# Antibody variants against a Micromonosporaceae DNA-binding protein

Target, a DNA-binding protein from Micromonosporaceae: MAAKVIRLMGAHEIRIRLGGVSRQRAYQITSRADFPKEVADLAQGKVWLTEDVEAWMKAHRRDEAEDGV

Starting antibody Fv, numbered sequentially along each chain: VH: EVQLVQSGAEVKKPGESLKISCKGSGYRFTKSDVGWVRQMPGKGLEWMGIIEPKNSKTRYSPSFQGQVTISADKSITTAYLQWSSLKASDTAMYYCARLRKTPFKTSLHWGQGTLVTVSS VL: DIVMTQTPLSSPVTLGQPASISCRSSQSVVDELGITELYWLQQRPGQPPRLLIYEVSQRASGVPDRFSGSGAGTDFTLKISRVEAEDVGVYYCMQAGKHPFTFGGGTKVEIK

Backbone model:
Amino acid sequence: MAAKVIRLMGAHEIRIRLGGVSRQRAYQITSRADFPKEVADLAQGKVWLTEDVEAWMKAHRRDEAEDGV
Amino acid sequence: EVQLVQSGAEVKKPGESLKISCKGSGYRFTKSDVGWVRQMPGKGLEWMGIIEPKNSKTRYSPSFQGQVTISADKSITTAYLQWSSLKASDTAMYYCARLRKTPFKTSLHWGQGTLVTVSS
Amino acid sequence: DIVMTQTPLSSPVTLGQPASISCRSSQSVVDELGITELYWLQQRPGQPPRLLIYEVSQRASGVPDRFSGSGAGTDFTLKISRVEAEDVGVYYCMQAGKHPFTFGGGTKVEIK
Repeated sequence: MAAKVIRLMGAHEIRIRLGGVSRQRAYQITSRADFPKEVADLAQGKVWLTEDVEAWMKAHRRDEAEDGV
Repeated sequence: EVQLVQSGAEVKKPGESLKISCKGSGYRFTKSDVGWVRQMPGKGLEWMGIIEPKNSKTRYSPSFQGQVTISADKSITTAYLQWSSLKASDTAMYYCARLRKTPFKTSLHWGQGTLVTVSS
Repeated sequence: DIVMTQTPLSSPVTLGQPASISCRSSQSVVDELGITELYWLQQRPGQPPRLLIYEVSQRASGVPDRFSGSGAGTDFTLKISRVEAEDVGVYYCMQAGKHPFTFGGGTKVEIK
């Protein structure tokens, strides 16, 4: 079996993915009860699986599109 | 553009029935909730209740429970507020409000208001 | 029901000077998702209300940056850094964290 690269996101990666939001705003969003559970909580911050964050983003992107009609 | 257009002003006598409307446009009606707010002359805002148009679930503030009926018709993207027997104390401005919460923002859009005057 | 208590009831302000409005909730306004659902609304004379601030501190689209919100727990504040003539009206805090939603009693901002 070949080694599999695990794609991860910390707070910085989340902020970029959200469109460059502030640290405080990203913290509020990632603290929602429906946001994916972190896979690690390091001294430098929480870490998530990229696939979990992307799935969450995809699910909620459809909700955002409705406001632009 | 999101718009909420309410039915016109009403002048009524005590005991008469009334149904006022709030037509939404520029958004998917079933993805938002519609609330109703009363403002008596010279007074503040009072939350009356809210409807989820998707499933017609309603919630009323206690002082309005049993006093009014909130409903919606998805096919014409319209919410309603209705009284079976008006009282003089129902004289007020009534607003509808569209509430949409997403992980990224909250939108709260308001109708222009419907003035209801109830007098002998 | 969550009681929202605003102070002051009236805030006469000199043009260009700051205004500060306080709102206190009788209990937590945090919803089931962990979001503090505290809003600030503006109602200009003869107009429907307008959303200024949601989630304590987030400005709604089109709201000038002279409006700012802050708070924690049950104590919240709306500030207008430099009051302009167009800011005259009544300001309400609103909670949408727990049903039924409730408003504060309102604060009238006027130019003295």

All structures and binding effects here are computed rather than measured.

## CDR-H3 and CDR-L1

After heavy-chain S107R, how well is the antibody expected to bind?

Result: Probably better than before, and this variant becomes the working design. Serine only grazes target D67, whereas arginine packs against it and forms salt bridges with target E64 and D67. A long, positive side chain seems to suit this acidic stretch. Elsewhere, heavy-chain K31 gains a salt bridge to target E66, while heavy-chain R100 loses its packing.

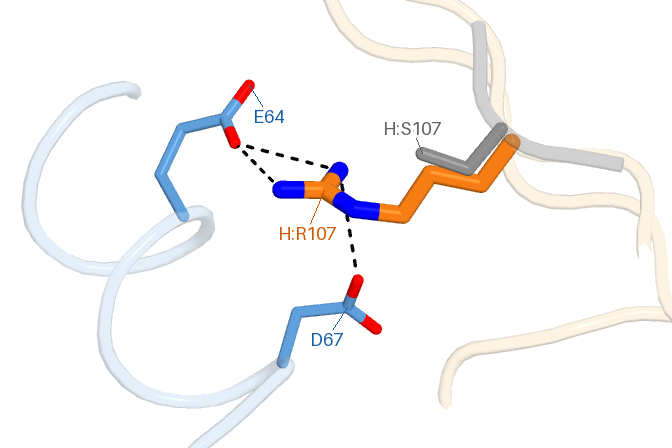
Heavy-chain S107R beside target E64 and D67, with the old side chain gray, the new one orange and target residues blue. These views use one predicted model apiece and draw its polar contacts as dashes; some don't hold up in repeat predictions, and the text doesn't count them.

Where does the prediction place light-chain I35V: stronger binder, weaker binder or no change?

Result: Stronger binder, so the edit is kept. Both side chains rest against target R32, and heavy-chain R100 regains its packing on target D67. Valine is one carbon smaller, but the contacts do not clearly explain its advantage.

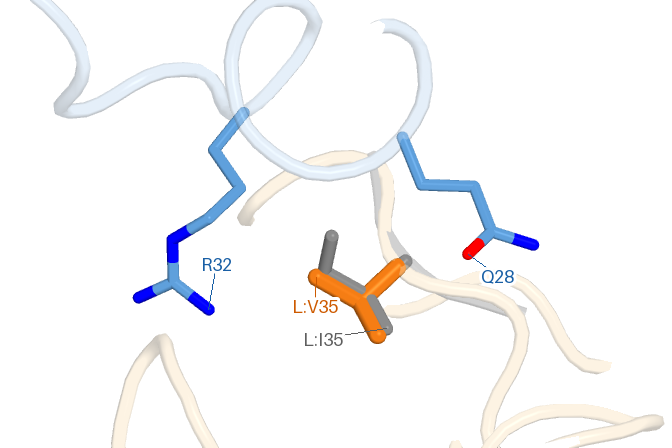
Light-chain I35V with target Q28 and R32.

Relative to the working design, is the light-chain G34N variant predicted to bind more tightly or more loosely?

Result: More tightly, and the edit carries forward. Glycine makes no lasting target contact, while asparagine hydrogen-bonds to the backbone of target S31. That added bond plausibly explains the gain, even though heavy-chain F104 stops packing against target E64.

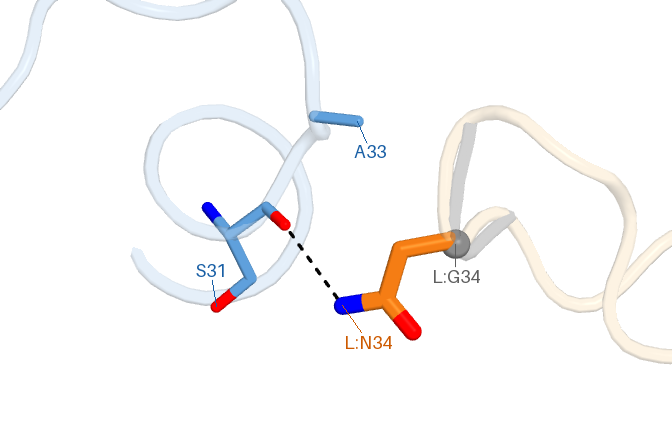
Light-chain G34N with target S31 and A33.

Does heavy-chain F104S leave predicted binding unchanged?

Result: No, it falls sharply, and F104 stays. The ring lies against target L18, W56, M57, H60 and R61, while its backbone hydrogen-bonds to target R25. The serine variant cannot be placed reliably on the target, so its contacts are unknown. A small polar side chain probably cannot cover this largely hydrophobic patch.

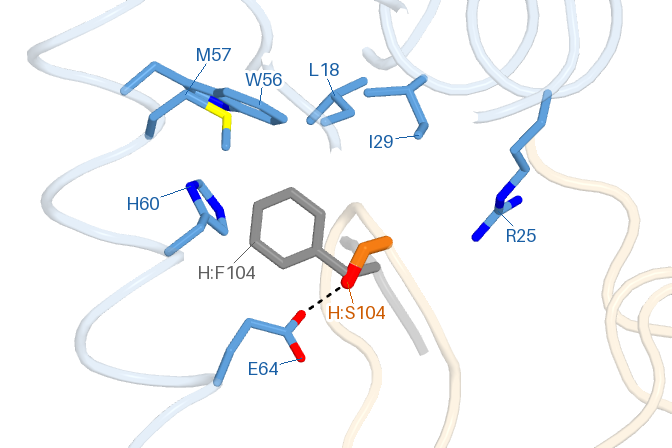
Heavy-chain F104S with target residues including L18, W56, M57 and H60.

Which word fits the modelled binding of the light-chain L33K variant: stronger or weaker?

Result: Neither; it is about equal, and L33 stays. Lysine preserves the backbone-to-backbone hydrogen bond with target A33, but gives up packing on target D34 and brings a positive charge near target R32. Heavy-chain F104 regains contact with target E64. The backbone bond may matter more here than the side chain.

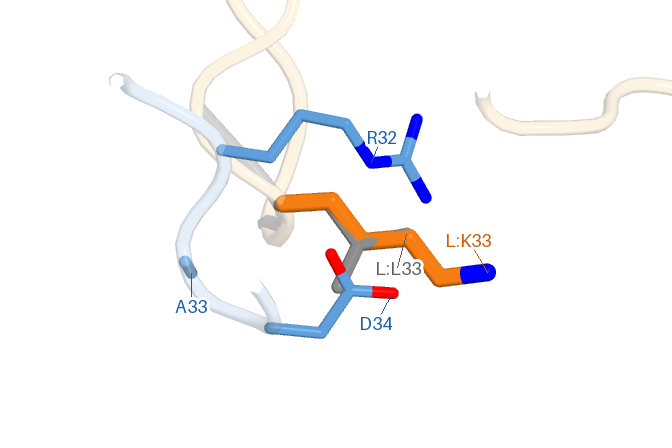
Light-chain L33K with target R32, A33 and D34.

## CDR-H1 and CDR-L2

Is the target expected to be held less tightly after heavy-chain R28M?

Result: No, about as tightly, and the edit is set aside. A salt bridge with target E66 gives way to methionine packing against the same residue, suggesting that this particular charge pair is dispensable.

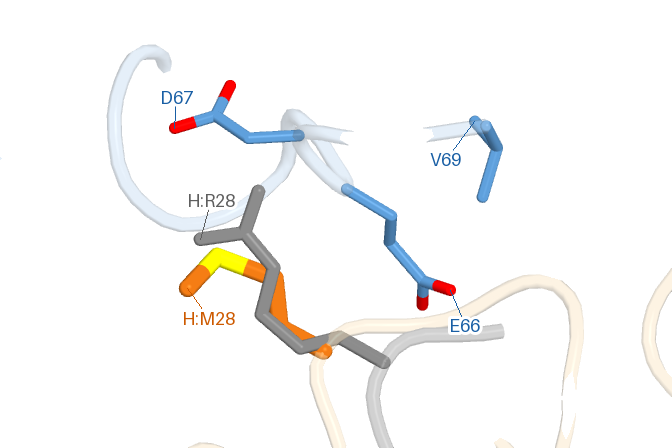
Heavy-chain R28M with target E66, D67 and V69.

After light-chain N34G, E55T and Q58Y together, how well is the antibody predicted to bind?

Result: Far less well, so none is kept. Glycine loses the hydrogen bond to target S31. Threonine loses both the salt bridge to target R25 and the backbone hydrogen bond to target Q28. Tyrosine maintains packing on target R25 and adds Q28, while heavy-chain R100 loses its salt bridge to target D63. The missing polar contacts probably outweigh the added packing, though no single edit can be blamed.

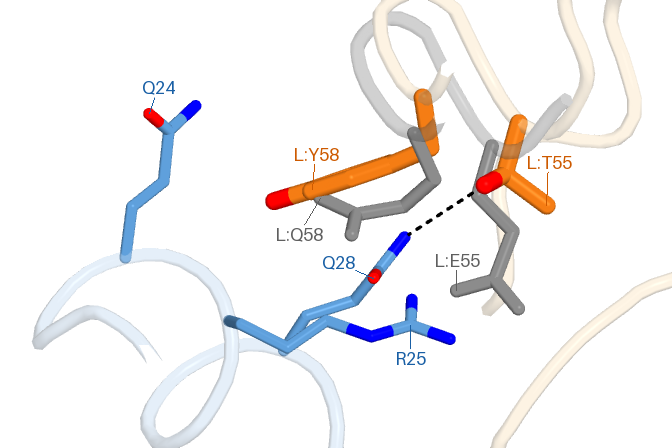
Light-chain Q58Y and E55T with target Q24, R25 and Q28.

## CDR-H3 along the acidic stretch

How does heavy-chain R100K sort in the prediction: stronger binder, weaker binder or no change?

Result: Essentially no change, and R100 stays. Arginine forms salt bridges with target D63 and D67 and hydrogen-bonds to the D63 backbone; lysine only brushes target D63 and E66. Heavy-chain K31 and T102 also lose contacts. A new backbone hydrogen bond between heavy-chain G26 and target G68 may compensate, but the contacts do not fully explain the tolerance.

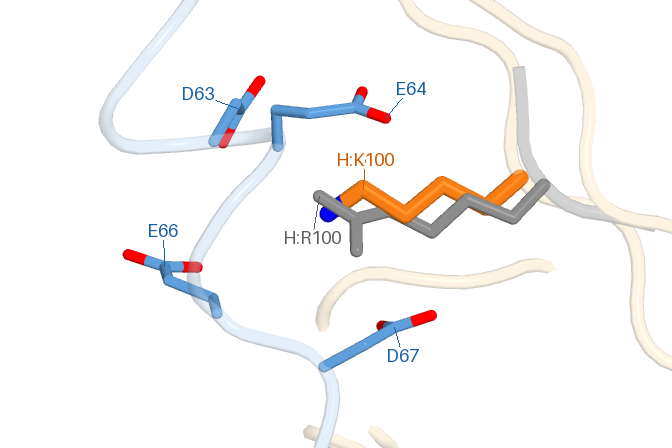
Heavy-chain R100K with target D63, E64, E66 and D67.

Compared with the working design, is the heavy-chain R107F variant modelled as a tighter or a looser binder?

Result: Looser, so R107 remains. Its salt bridges to target E64 and D67 disappear, and phenylalanine hardly meets either residue. Since serine also does worse here, positive charge seems to matter more than bulk alone.

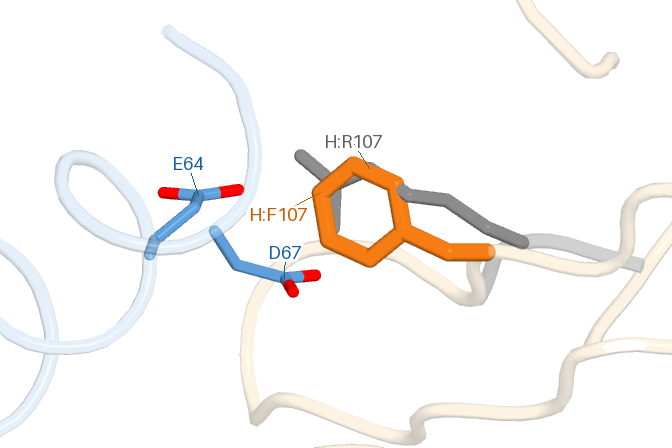
Heavy-chain R107F with target E64 and D67.

Is computed binding unchanged by heavy-chain F104R?

Result: No, it drops steeply, and the edit is discarded. Arginine hydrogen-bonds to the backbone of target L18 and forms a salt bridge with target E64, but the ring's packing around target L18, W56 and M57 is gone. Heavy-chain R107 also loses its own bridge to E64. New polar bonds appear to be a poor trade for hydrophobic contact here.

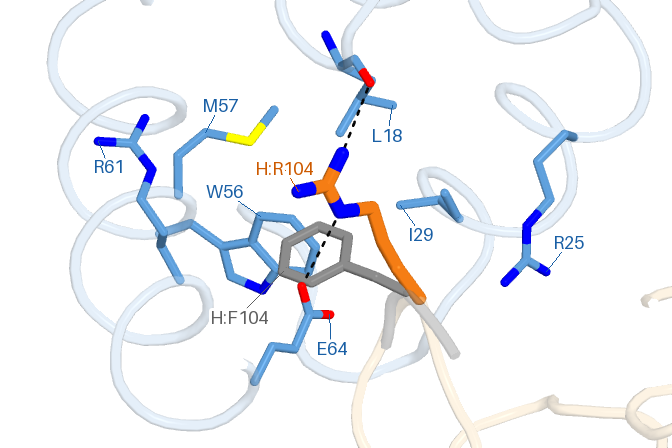
Heavy-chain F104R with target residues including L18, W56, M57 and E64.

## CDR-L3, CDR-L2 and CDR-H3

Is stronger or weaker the word for predicted binding with light-chain H99Y?

Result: Neither; it is about equal, and H99 stays. Neither ring makes a steady target contact from this CDR-L3 position, which probably explains the indifference.

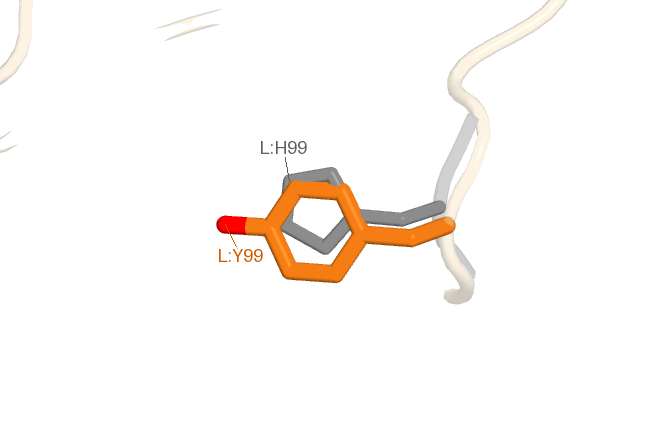
Light-chain H99Y, with no target residue near enough to be drawn.

Will light-chain S57T loosen the modelled hold on the target?

Result: No, it stays about as tight, and the edit is not adopted. Serine and threonine both just skim target Q24 and Q28, so swapping one short hydroxyl side chain for another seems to add little.

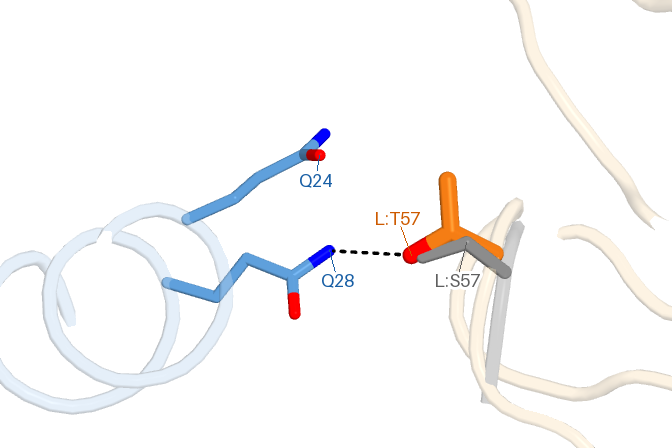
Light-chain S57T with target Q24 and Q28.

After heavy-chain F104M with light-chain Y54F and S57Q, how well is the antibody expected to bind?

Result: Probably better, and all three enter the working design. Methionine keeps the contact with target L18 and trades the ring's other packing for target I29 and E64, with backbone hydrogen bonds to R25 and E64. Glutamine reaches further than serine, packing against target Q24 and hydrogen-bonding to Q28. Light-chain position 54 only grazes target R25 either way.

Elsewhere, heavy-chain V2, T102 and R107 gain contacts along the target's acidic stretch, while heavy-chain K31 and R100 lose some. Flexible hydrophobic packing and longer polar reach may both help, but their contributions cannot be separated.

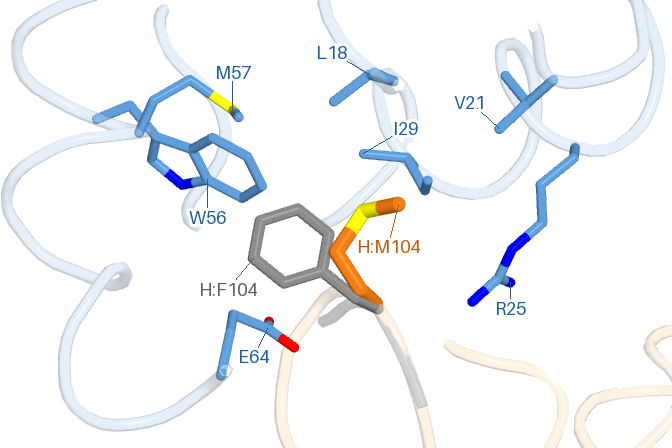
Heavy-chain F104M with target residues including L18, R25, I29 and E64.

## CDR-H1, CDR-L1 and neighbouring loops

Where does the prediction put heavy-chain G26I and K105V with light-chain V35I: stronger binder, weaker binder or no change?

Result: A much weaker binder, so none is kept. Heavy-chain position 26 loses its faint contact with target D67 and G68, and position 105 its faint contact with target E64. Light-chain I35 still meets target R32, though it fared worse than valine earlier. The larger cost may be indirect: heavy-chain V2 and R98 lose contacts with target D67, and heavy-chain R107 loses its bond to the target E64 backbone. Each edit's share is unknown.

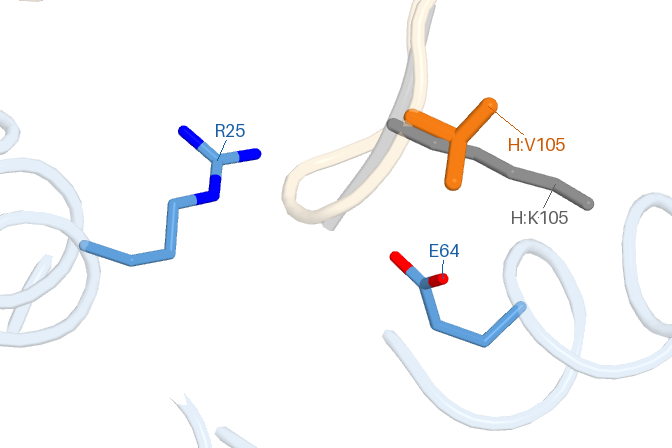
Heavy-chain K105V with target R25 and E64.

Against the working design, is the variant with heavy-chain G26H and R28L plus light-chain L33H predicted to be tighter or looser?

Result: Far looser, and the edits are dropped. Heavy-chain H26 loses glycine's slight target contact, while L28 brushes target D67 where arginine had no steady partner. Light-chain H33 keeps the backbone bond to target A33 but loses packing on D34. Heavy-chain R100 shifts its salt bridge from target D63 to D67, while heavy-chain R107 and V2 lose their D67 contacts. Both variants replacing heavy-chain G26 fare badly, hinting that glycine's size or flexibility matters, but neither isolates it.

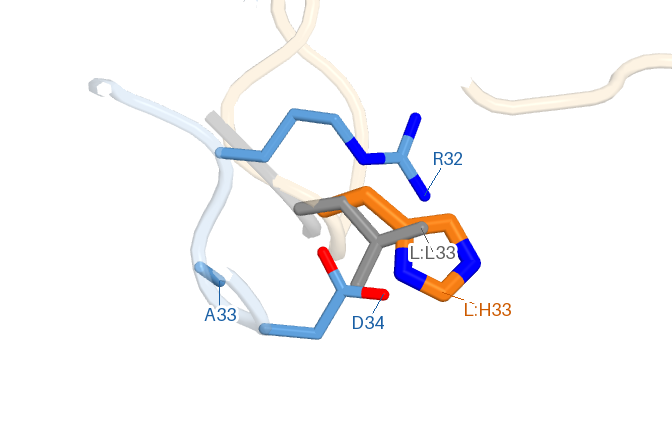
Light-chain L33H with target R32, A33 and D34.

Does heavy-chain K31D with light-chain L33F and Q57T leave predicted binding unchanged?

Result: No, it goes far down, and the working design stands. Aspartate swaps lysine's salt bridge to target D63 for one to target R62, and phenylalanine preserves leucine's contacts. Threonine loses glutamine's packing on target Q24 and hydrogen bond to Q28. Light-chain V35 also loses its packing on target R32, and light-chain E55 its bond to target Q28. These light-chain losses may explain the decline, although the edits are only tested together.

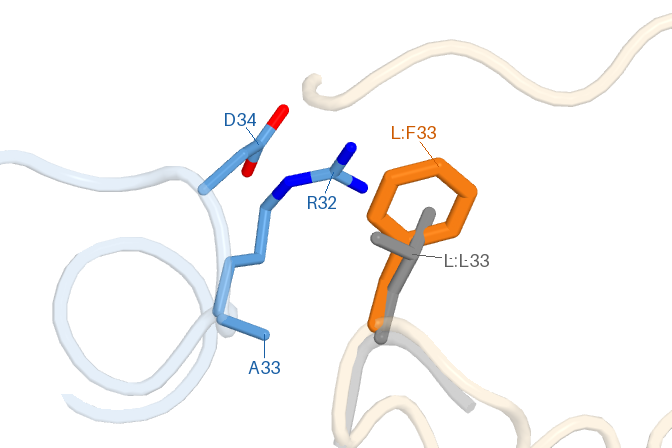
Light-chain L33F with target R32, A33 and D34.

## The whole interface

The best design combines heavy-chain F104M and S107R with light-chain G34N, I35V, Y54F and S57Q. It is predicted to bind far better than the start, and its interface is modelled with confidence.

Its sequence: VH: EVQLVQSGAEVKKPGESLKISCKGSGYRFTKSDVGWVRQMPGKGLEWMGIIEPKNSKTRYSPSFQGQVTISADKSITTAYLQWSSLKASDTAMYYCARLRKTPMKTRLHWGQGTLVTVSS VL: DIVMTQTPLSSPVTLGQPASISCRSSQSVVDELNVTELYWLQQRPGQPPRLLIFEVQQRASGVPDRFSGSGAGTDFTLKISRVEAEDVGVYYCMQAGKHPFTFGGGTKVEIK

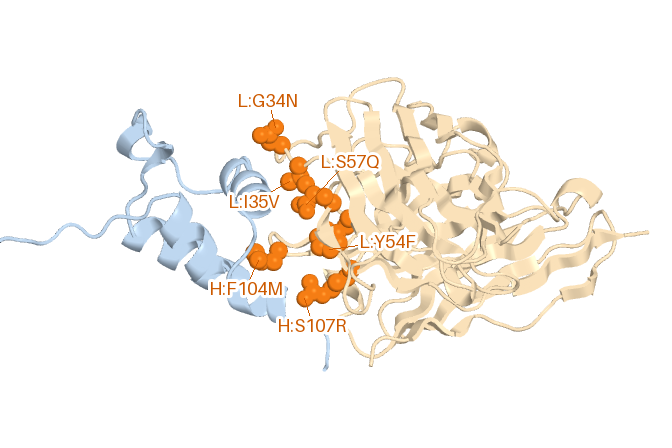
The final complex, with the target pale blue, the binder pale orange and side chains that differ from the start as orange spheres.

In the heavy chain, the predictions favor a sizeable hydrophobic residue at 104, methionine or phenylalanine, against target L18, alongside heavy-chain P103 on target R32, W56 and H60. They also favor arginine at heavy-chain 107, which joins heavy-chain K31, R98 and R100 in facing the target's acidic D63, E64 and D67.

In the light chain, they favor asparagine at 34 for the target S31 backbone and valine at 35 against target R32. Light-chain E55, paired with target R25, and light-chain Q57, reaching target Q24 and Q28, also look useful, though that evidence comes from combined edits.

The predictions argue against serine or arginine at heavy-chain 104, against removing the charge at heavy-chain 107 and, more tentatively, against bulky replacements for heavy-chain G26.